# Designing a minibinder for a bacterial acetyltransferase

The target is a bacterial hexapeptide repeat-containing protein acetyltransferase.

Target sequence: MGSFSYLGNAHIAHTSIGRFCSIAPYLFCGAGIHPTNFVSTSPVFYSILNQCGVSFSNKNHFEEHKETVIGHDVWIGNRVFIKDGIKIGHGAVLGAGTVVTKDVPDYAIVAGVPAKLIRFRFPEEAIEKLLKIQWWHWTEEKLRAAQPFFAQSDIDVFIKWAFDSAEIGKEVSL

Starting binder: SRLEKELERMSLSIARRNFPGKKSSADFSYEEDSKGWITLDTDIKAEGGESLFQHLPFKFLDN

Here is the predicted structure of the unmutated complex.
Amino acid sequence: MGSFSYLGNAHIAHTSIGRFCSIAPYLFCGAGIHPTNFVSTSPVFYSILNQCGVSFSNKNHFEEHKETVIGHDVWIGNRVFIKDGIKIGHGAVLGAGTVVTKDVPDYAIVAGVPAKLIRFRFPEEAIEKLLKIQWWHWTEEKLRAAQPFFAQSDIDVFIKWAFDSAEIGKEVSL
Amino acid sequence: SRLEKELERMSLSIARRNFPGKKSSADFSYEEDSKGWITLDTDIKAEGGESLFQHLPFKFLDN
Repeated sequence: MGSFSYLGNAHIAHTSIGRFCSIAPYLFCGAGIHPTNFVSTSPVFYSILNQCGVSFSNKNHFEEHKETVIGHDVWIGNRVFIKDGIKIGHGAVLGAGTVVTKDVPDYAIVAGVPAKLIRFRFPEEAIEKLLKIQWWHWTEEKLRAAQPFFAQSDIDVFIKWAFDSAEIGKEVSL
Repeated sequence: SRLEKELERMSLSIARRNFPGKKSSADFSYEEDSKGWITLDTDIKAEGGESLFQHLPFKFLDN
């Protein structure tokens, strides 16, 4: 039932956050967007939210906020910015100071301004299996039993154990 | 409630991570809408007079 996610001082709006996320301080996401193809970028002409204290409009003409989705098992470094409407894939890593302007694939490590792919955490075949396993949905009991397989670097050992425990129906043992 | 316990845990985690090595406390309040959107307000106070208020509108990603 617990998310096992944590964060520090952050600005977050219009964002879904997965389980097992490690979020360093000063994350900034959900700032909103302005249309650059309208005559003006000022919301006084297109929004009823009164950002400057008034509006010339009686309805909203533009979607100013798009939902941002942070997947499961995401590591976000200090002072990261995420544009509205971005999807951060499961298991992704966002380096400190990164400005994310495009979706981040599952298990990708990205960094920089704008964010660029550094590498993937695992080979493509292992990523595909991890996305089928979806260990972030396991019961707390199974997670606790699986702890020794998490705390090591051989991903194929974890994957084999995970598939064996699901297919055989046996209780997890260390 | 389970949601309240999770939001309390999150509020205390925010306090510890912003004021490491200091005694701190977190008062919090929240609302949840019918679609699962949460507005969490945390009022954190640390020894030495430091403080932090956070307004966190978010949603837990579905299981």

Every structure and binding outcome here comes from computation rather than experiment.

## Round 1

Problem: What happens on changing the binder's leucine 61 to serine, in the loop after its third strand?

Solution: Predicted affinity is lower. Leu61 forms a backbone hydrogen bond with target Ile17 and nestles against target Gly18, Val69, Gly71 and His72. With serine, the binder cannot be placed reliably. A small polar side chain probably leaves that patch unfilled.

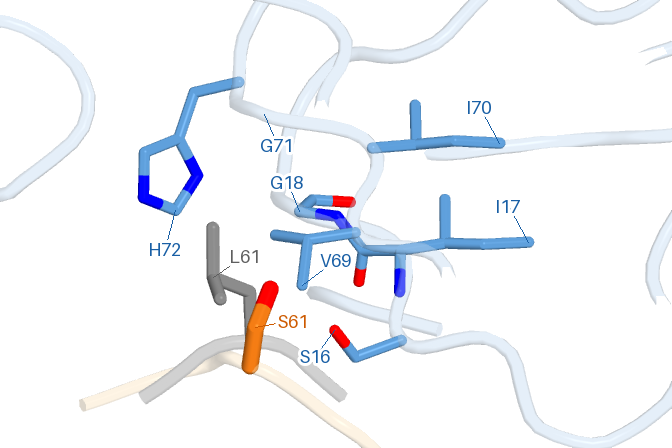
Leucine 61 to serine near target Ile17, Val69 and His72, with the old side chain gray, the new one orange and target residues blue. Here and below, any dashes link polar atoms that lie close in one sampled model; some don't hold up in repeat predictions, and the text doesn't count them.

## Round 2

Problem: The binder's first helix takes two edits, glutamate 6 to arginine and serine 13 to glutamine. How does it fare?

Solution: It is expected to be a weaker binder. Glu6 rests on target Gly2 and Ser3 and hydrogen-bonds to the backbone and side chain of Ser3, while binder Ser13 only grazes target Tyr6 and Leu7. The variant has no dependable bound arrangement. Arginine's side chain cannot accept hydrogen bonds as a carboxylate does, a plausible cause, though the edits are not separated.

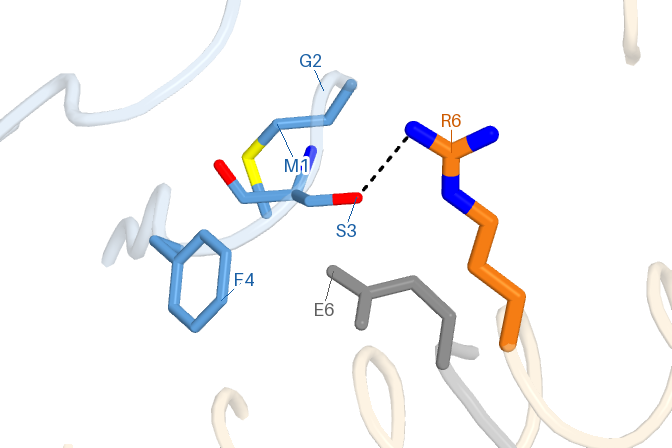
Glutamate 6 to arginine beside target Gly2 and Ser3.

## Round 3

Problem: What follows from changing tryptophan 37 to leucine in the binder's second strand?

Solution: Predicted affinity falls, so the starting design stays. Trp37 lies against target His14, Thr15 and Glu67, and with leucine the binder's placement becomes uncertain. Leucine presumably cannot cover the surface that the broad indole ring does.

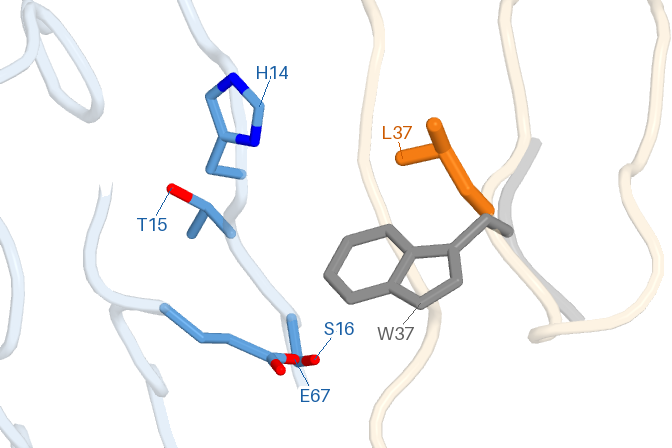
Tryptophan 37 to leucine beside target His14, Thr15 and Glu67.

## Round 4

Problem: Early in the binder's first helix, the edit is arginine 2 to valine. What is the effect?

Solution: This is expected to be a stronger binder, and it becomes the best design so far. Arg2 hardly reaches target Met1, whereas Val2 settles against it. Binder Leu61 also gains contact with target Ser16. A compact nonpolar group likely suits methionine better than a long charged one.

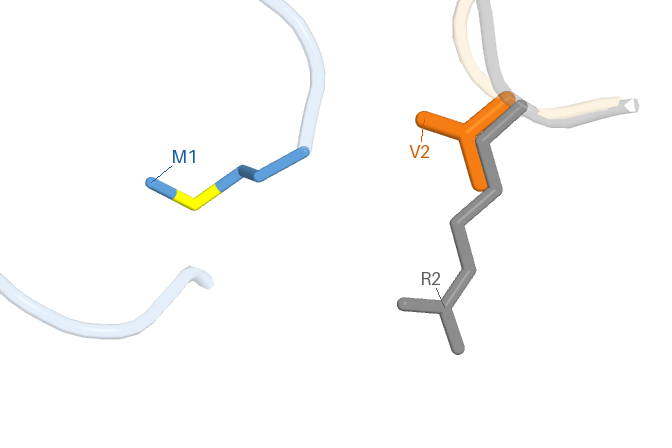
Arginine 2 to valine beside target Met1.

## Round 5

Problem: With Val2 carried forward, how does changing arginine 9 to isoleucine in the same helix turn out?

Solution: The edit lowers predicted affinity. In the best design so far, Arg9 only brushes target Ser3, Phe4 and Ser5. Ile9 makes no lasting contact, although binder Met10 now meets target Leu7. Arg9 hydrogen-bonds to the target's Ser5 backbone in the starting design, so its reach and polarity may matter, but such faint contacts explain little.

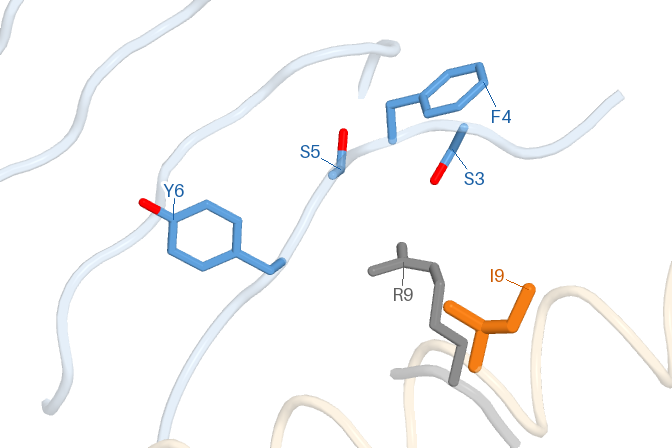
Arginine 9 to isoleucine near target Ser3, Phe4 and Ser5.

## Round 6

Problem: What does changing glutamate 6 to glycine do to the binder?

Solution: Predicted affinity is far lower, and no reliable complex emerges. Glycine removes the side chain that touches target Gly2 and hydrogen-bonds to target Ser3. Its flexibility may also loosen the helix.

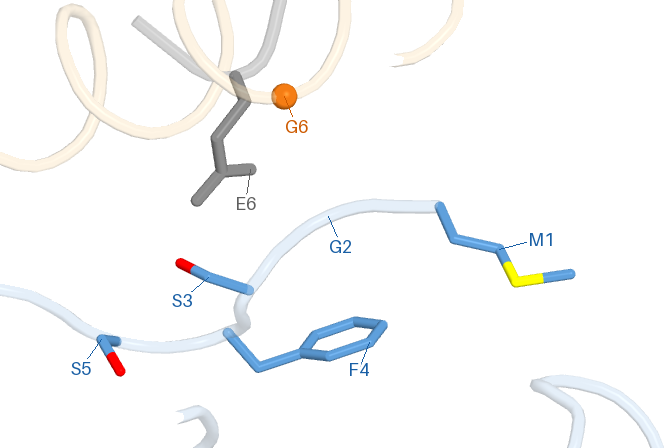
Glutamate 6 to glycine beside target Gly2 and Ser3.

## Round 7

Problem: And what if the edit is glutamate 6 to threonine?

Solution: A weaker binder is expected. Thr6 still sits against target Gly2 and Ser3, but the hydrogen bonds to Ser3 vanish, as does the one from binder Gln54 to target Asn9. This suggests that touching the site is no substitute for hydrogen bonding to it.

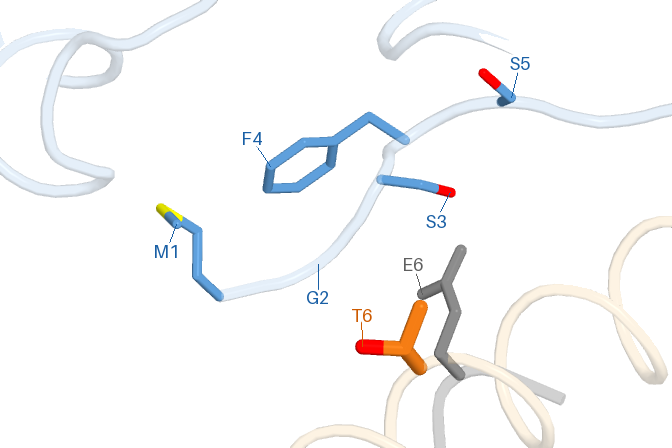
Glutamate 6 to threonine beside target Gly2 and Ser3.

## Round 8

Problem: Isoleucine 14 to leucine, in the binder's first helix, comes with tryptophan 37 to tyrosine. What results?

Solution: Together they give lower predicted affinity. Leu14 keeps the contacts with target Leu7 and Gly8. Tyr37 stays on target His14 and trades packing against target Thr15 and Glu67 for a hydrogen bond to Glu67. Binder Leu56 gains target Leu7, but target Asn9 loses its contact with binder Asn18 and its hydrogen bond with Gln54, and binder Pro57 leaves target Ala13. These scattered losses may outweigh the gains, and neither edit can be blamed alone.

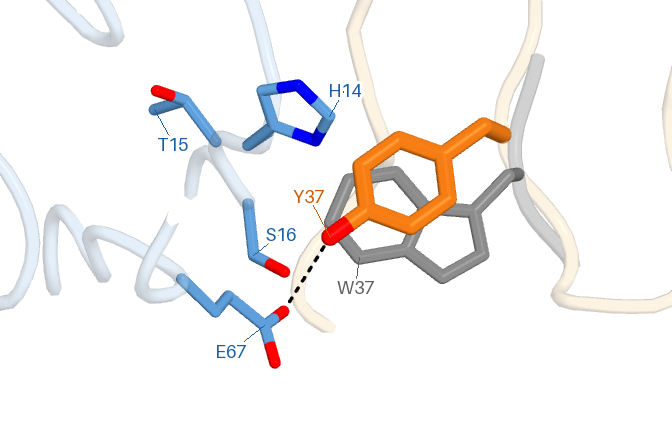
Tryptophan 37 to tyrosine beside target His14, Thr15 and Glu67.

## Round 9

Problem: How does the binder respond to changing leucine 61 to isoleucine?

Solution: It is expected to be a much weaker binder. Leu61 fits among target Ser16, Gly18, Val69, Gly71 and His72, while the variant finds no trustworthy position. The two side chains are equally large and similarly hydrophobic, so isoleucine's branch next to the backbone is the likely difficulty.

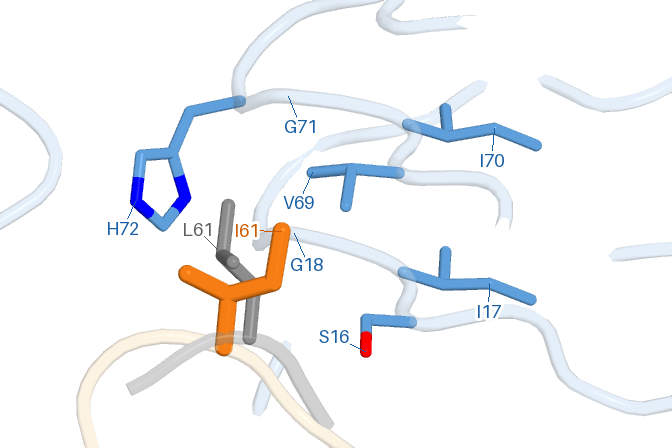
Leucine 61 to isoleucine near target Gly18, Val69, Gly71 and His72.

## Round 10

Problem: Glutamate 6 to glutamine is paired with proline 57 to serine, in the binder's third strand. What is the net effect?

Solution: Predicted affinity is about the same, and neither edit is kept. Gln6 loses the hydrogen bonds to target Ser3 and merely skims that region. Pro57 touches target Ile12 and Ala13; Ser57 keeps Ala13 and forms backbone hydrogen bonds with target Ile12 and His14. Binder Met10 and Leu56 gain target Leu7, while binder Asn63 loses its backbone hydrogen bond to target His72. A gain at position 57 may offset a loss at 6.

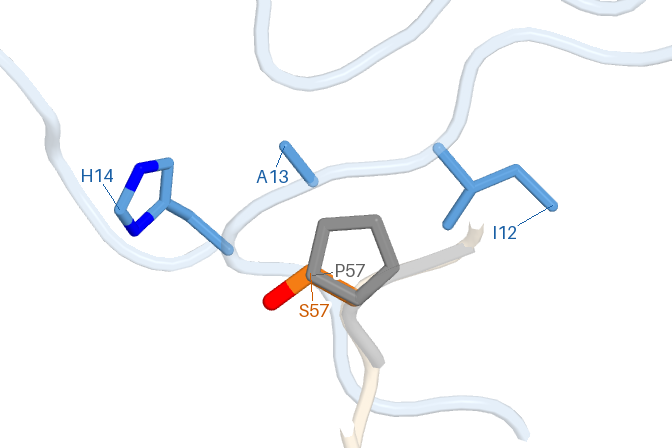
Proline 57 to serine beside target Ile12, Ala13 and His14.

## Round 11

Problem: What comes of changing the binder's glutamate 6 to methionine and serine 13 to lysine?

Solution: Predicted affinity drops sharply, and the binding arrangement is uncertain. Methionine cannot reproduce the carboxylate's hydrogen bonds to target Ser3. Lysine adds bulk and charge near target Tyr6 and Leu7, which serine scarcely touches, so either edit could contribute.

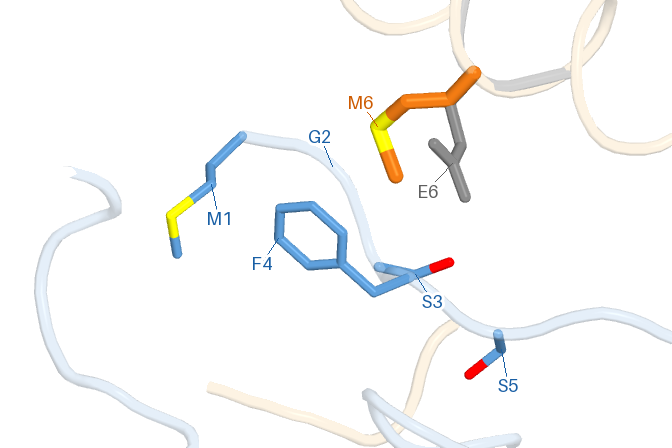
Glutamate 6 to methionine near target Gly2 and Ser3, with the variant laid onto the earlier design's pose.

## Round 12

Problem: Further along the binder's first helix, what does changing arginine 17 to glutamine do?

Solution: Expected binding is essentially unchanged, and the edit is set aside. Arg17 leans on target Tyr6, and Gln17 adds target Gly8 and Pro25. However, binder Gln54 loses its hydrogen bond to target Asn9, which may cancel any benefit.

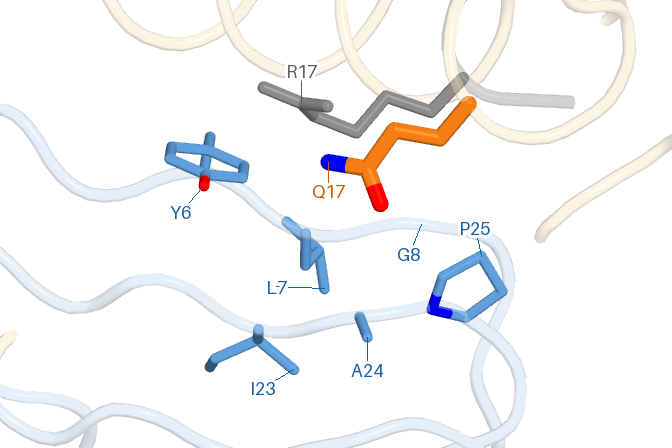
Arginine 17 to glutamine near target Tyr6, Gly8 and Pro25.

## Round 13

Problem: What is the result of changing the binder's proline 57 to threonine?

Solution: Predicted affinity is higher, and Thr57 joins Val2 in the best design so far. It keeps proline's contact with target Ala13 and forms backbone hydrogen bonds with target Ile12 and His14. Proline lacks a backbone NH, so replacing it probably lets the strand pair more fully with the target. Binder Asn18 also gains a hydrogen bond to the target's Asn9 backbone, though binder Lys59 slips off target Ser16 and Asn63 loses its bond to target His72.

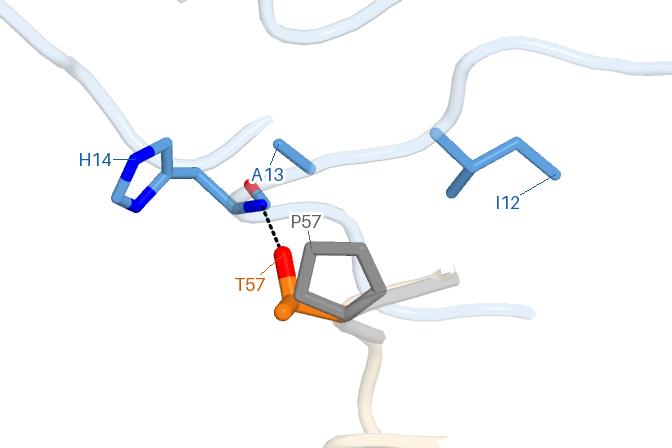
Proline 57 to threonine beside target Ile12, Ala13 and His14.

## Round 14

Problem: The binder's first helix receives glutamate 6 to aspartate and asparagine 18 to serine. How does this compare?

Solution: A stronger binder is expected, and both edits carry forward. Asp6 preserves the contact with target Gly2 and the hydrogen bonds to target Ser3. Ser18 only grazes target Asn9 here, giving up Asn18's hydrogen bond and its contact with target Gly8. Elsewhere, binder Val2 firms up against target Met1, binder Met10 and Ser13 engage target Leu7, and binder Leu61 leaves target Ser16. The shorter side chains may seat the helix more closely, but neither edit is tested alone.

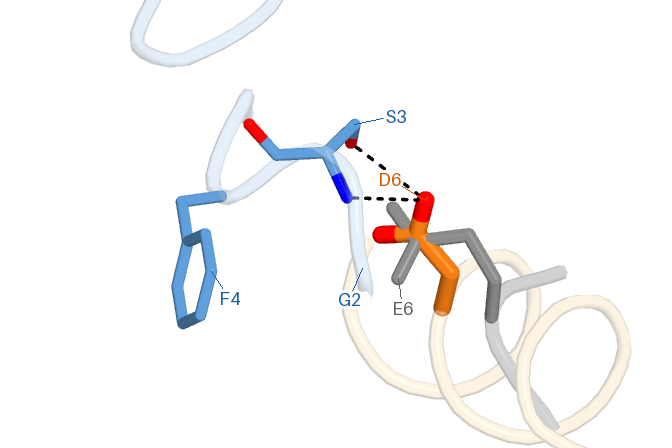
Glutamate 6 to aspartate beside target Gly2, Ser3 and Phe4.

## Round 15

Problem: What happens with isoleucine 14 to methionine plus threonine 42 to valine, in the binder's second strand?

Solution: Predicted affinity rises, and both are kept. Like Ile14, Met14 lies against target Leu7 and Gly8 and shares a backbone hydrogen bond with Leu7. Neither residue at 42 steadily touches the target, and binder Ser13 loses its hydrogen bond to the Leu7 backbone. The contacts do not explain the gain; methionine's flexibility or valine's preference for strands might.

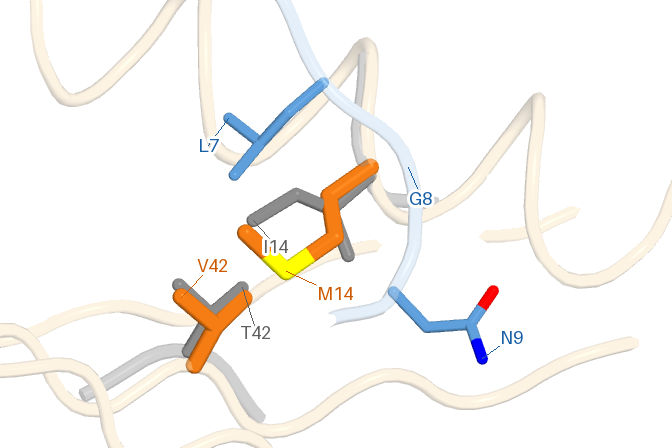
Isoleucine 14 to methionine and threonine 42 to valine, with target Leu7, Gly8 and Asn9.

## Round 16

Problem: How does the binder fare with methionine 14 to isoleucine and threonine 57 to isoleucine?

Solution: Predicted affinity holds roughly level, so Met14 and Thr57 stay. Position 14 keeps its contacts, and binder Ser13 regains its bond to target Leu7. Ile57 touches target Ala13 and retains the backbone bonds with target Ile12 and His14. This supports the inference that the backbone matters more at position 57 than a hydroxyl does.

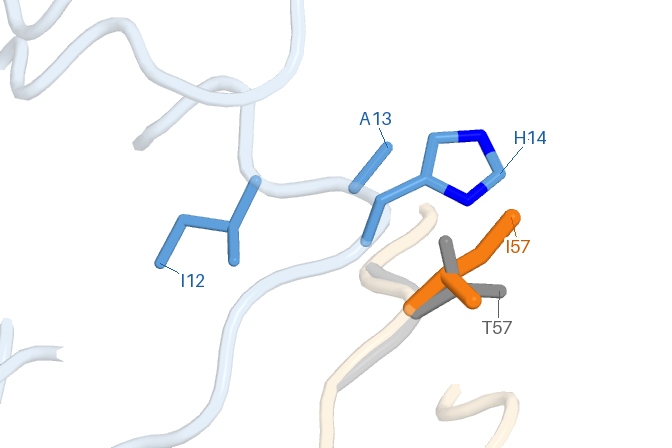
Threonine 57 to isoleucine beside target Ile12, Ala13 and His14.

## Round 17

Problem: Leucine 52 to glycine, in the binder's third strand, accompanies leucine 61 to isoleucine. What follows?

Solution: The variant is expected to be a far weaker binder. Gly52 loses leucine's contact with target Asn9. Ile61 keeps the backbone bond with target Ile17 and touches target Ser16, Ile17, Gly18 and His72, but no longer reaches Val69 or Gly71. That fits the shape argument of round 9, although glycine may also destabilize the strand.

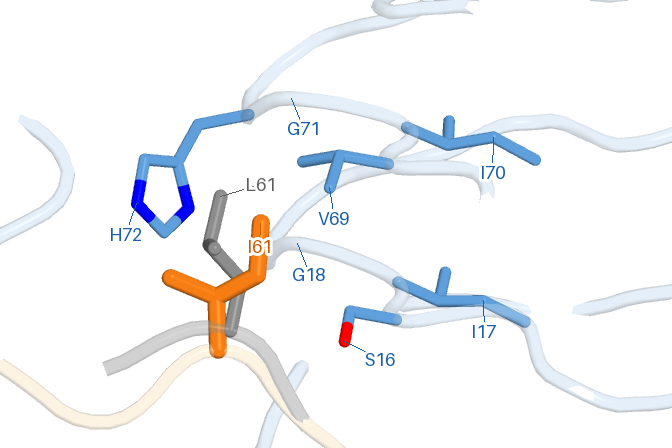
Leucine 61 to isoleucine near target Ile17, Val69, Gly71 and His72.

## Round 18

Problem: In the binder's third strand, what does changing glutamine 54 to leucine do?

Solution: Predicted affinity is lower. Both residues touch target Asn9, but only glutamine hydrogen-bonds to the backbone of target Ala10. Losing that polar link is the likely cost.

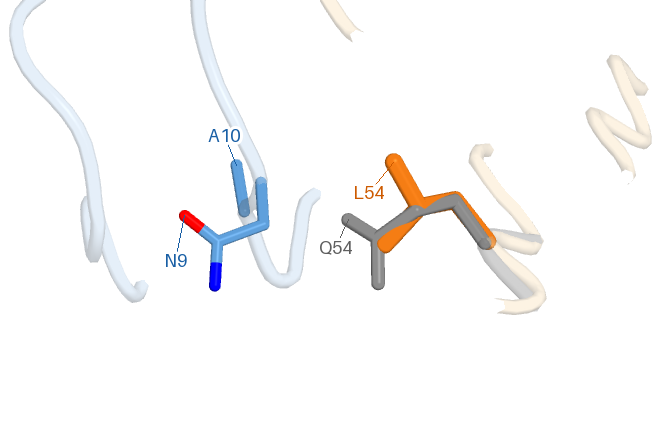
Glutamine 54 to leucine beside target Asn9 and Ala10.

## What this target wants

The best design overall comes from round 15 and carries Val2, Asp6, Met14, Ser18, Val42 and Thr57. Its interface is modelled with confidence, and its predicted affinity is far higher than that of the starting design.

Final binder: SVLEKDLERMSLSMARRSFPGKKSSADFSYEEDSKGWITLDVDIKAEGGESLFQHLTFKFLDN

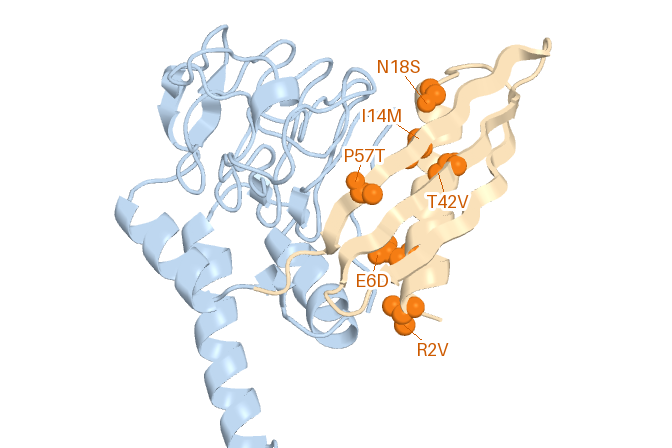
The final complex, with the target pale blue, the binder pale orange and side chains that differ from the start as orange spheres.

The predictions favor a binder that pairs backbone to backbone with target Ile12, His14, Thr15 and Ile17, through binder positions 57, 59 and 61. Position 57 appears to need a free backbone NH, which serine, threonine and isoleucine all supply. Around this pairing, they favor leucine at 61 against target Val69 and Gly71, glutamine at 54 for the target's Ala10 backbone, and tryptophan at 37 over target His14, Thr15 and Glu67.

On the binder's helix, they favor a carboxylate at 6 to hydrogen-bond with target Ser3 and a compact nonpolar residue at 2 beside target Met1. Hydrophobic residues at 10 and 14 cover target Leu7, and in the final model Ser18 hydrogen-bonds to target Asn9.

The predictions argue against proline at 57, serine or isoleucine at 61, isoleucine at 9, and leucine at 37 or 54. Glycine at 52 is suspect, though never tested alone. At position 6, they disfavor side chains that give up the hydrogen bonds to target Ser3.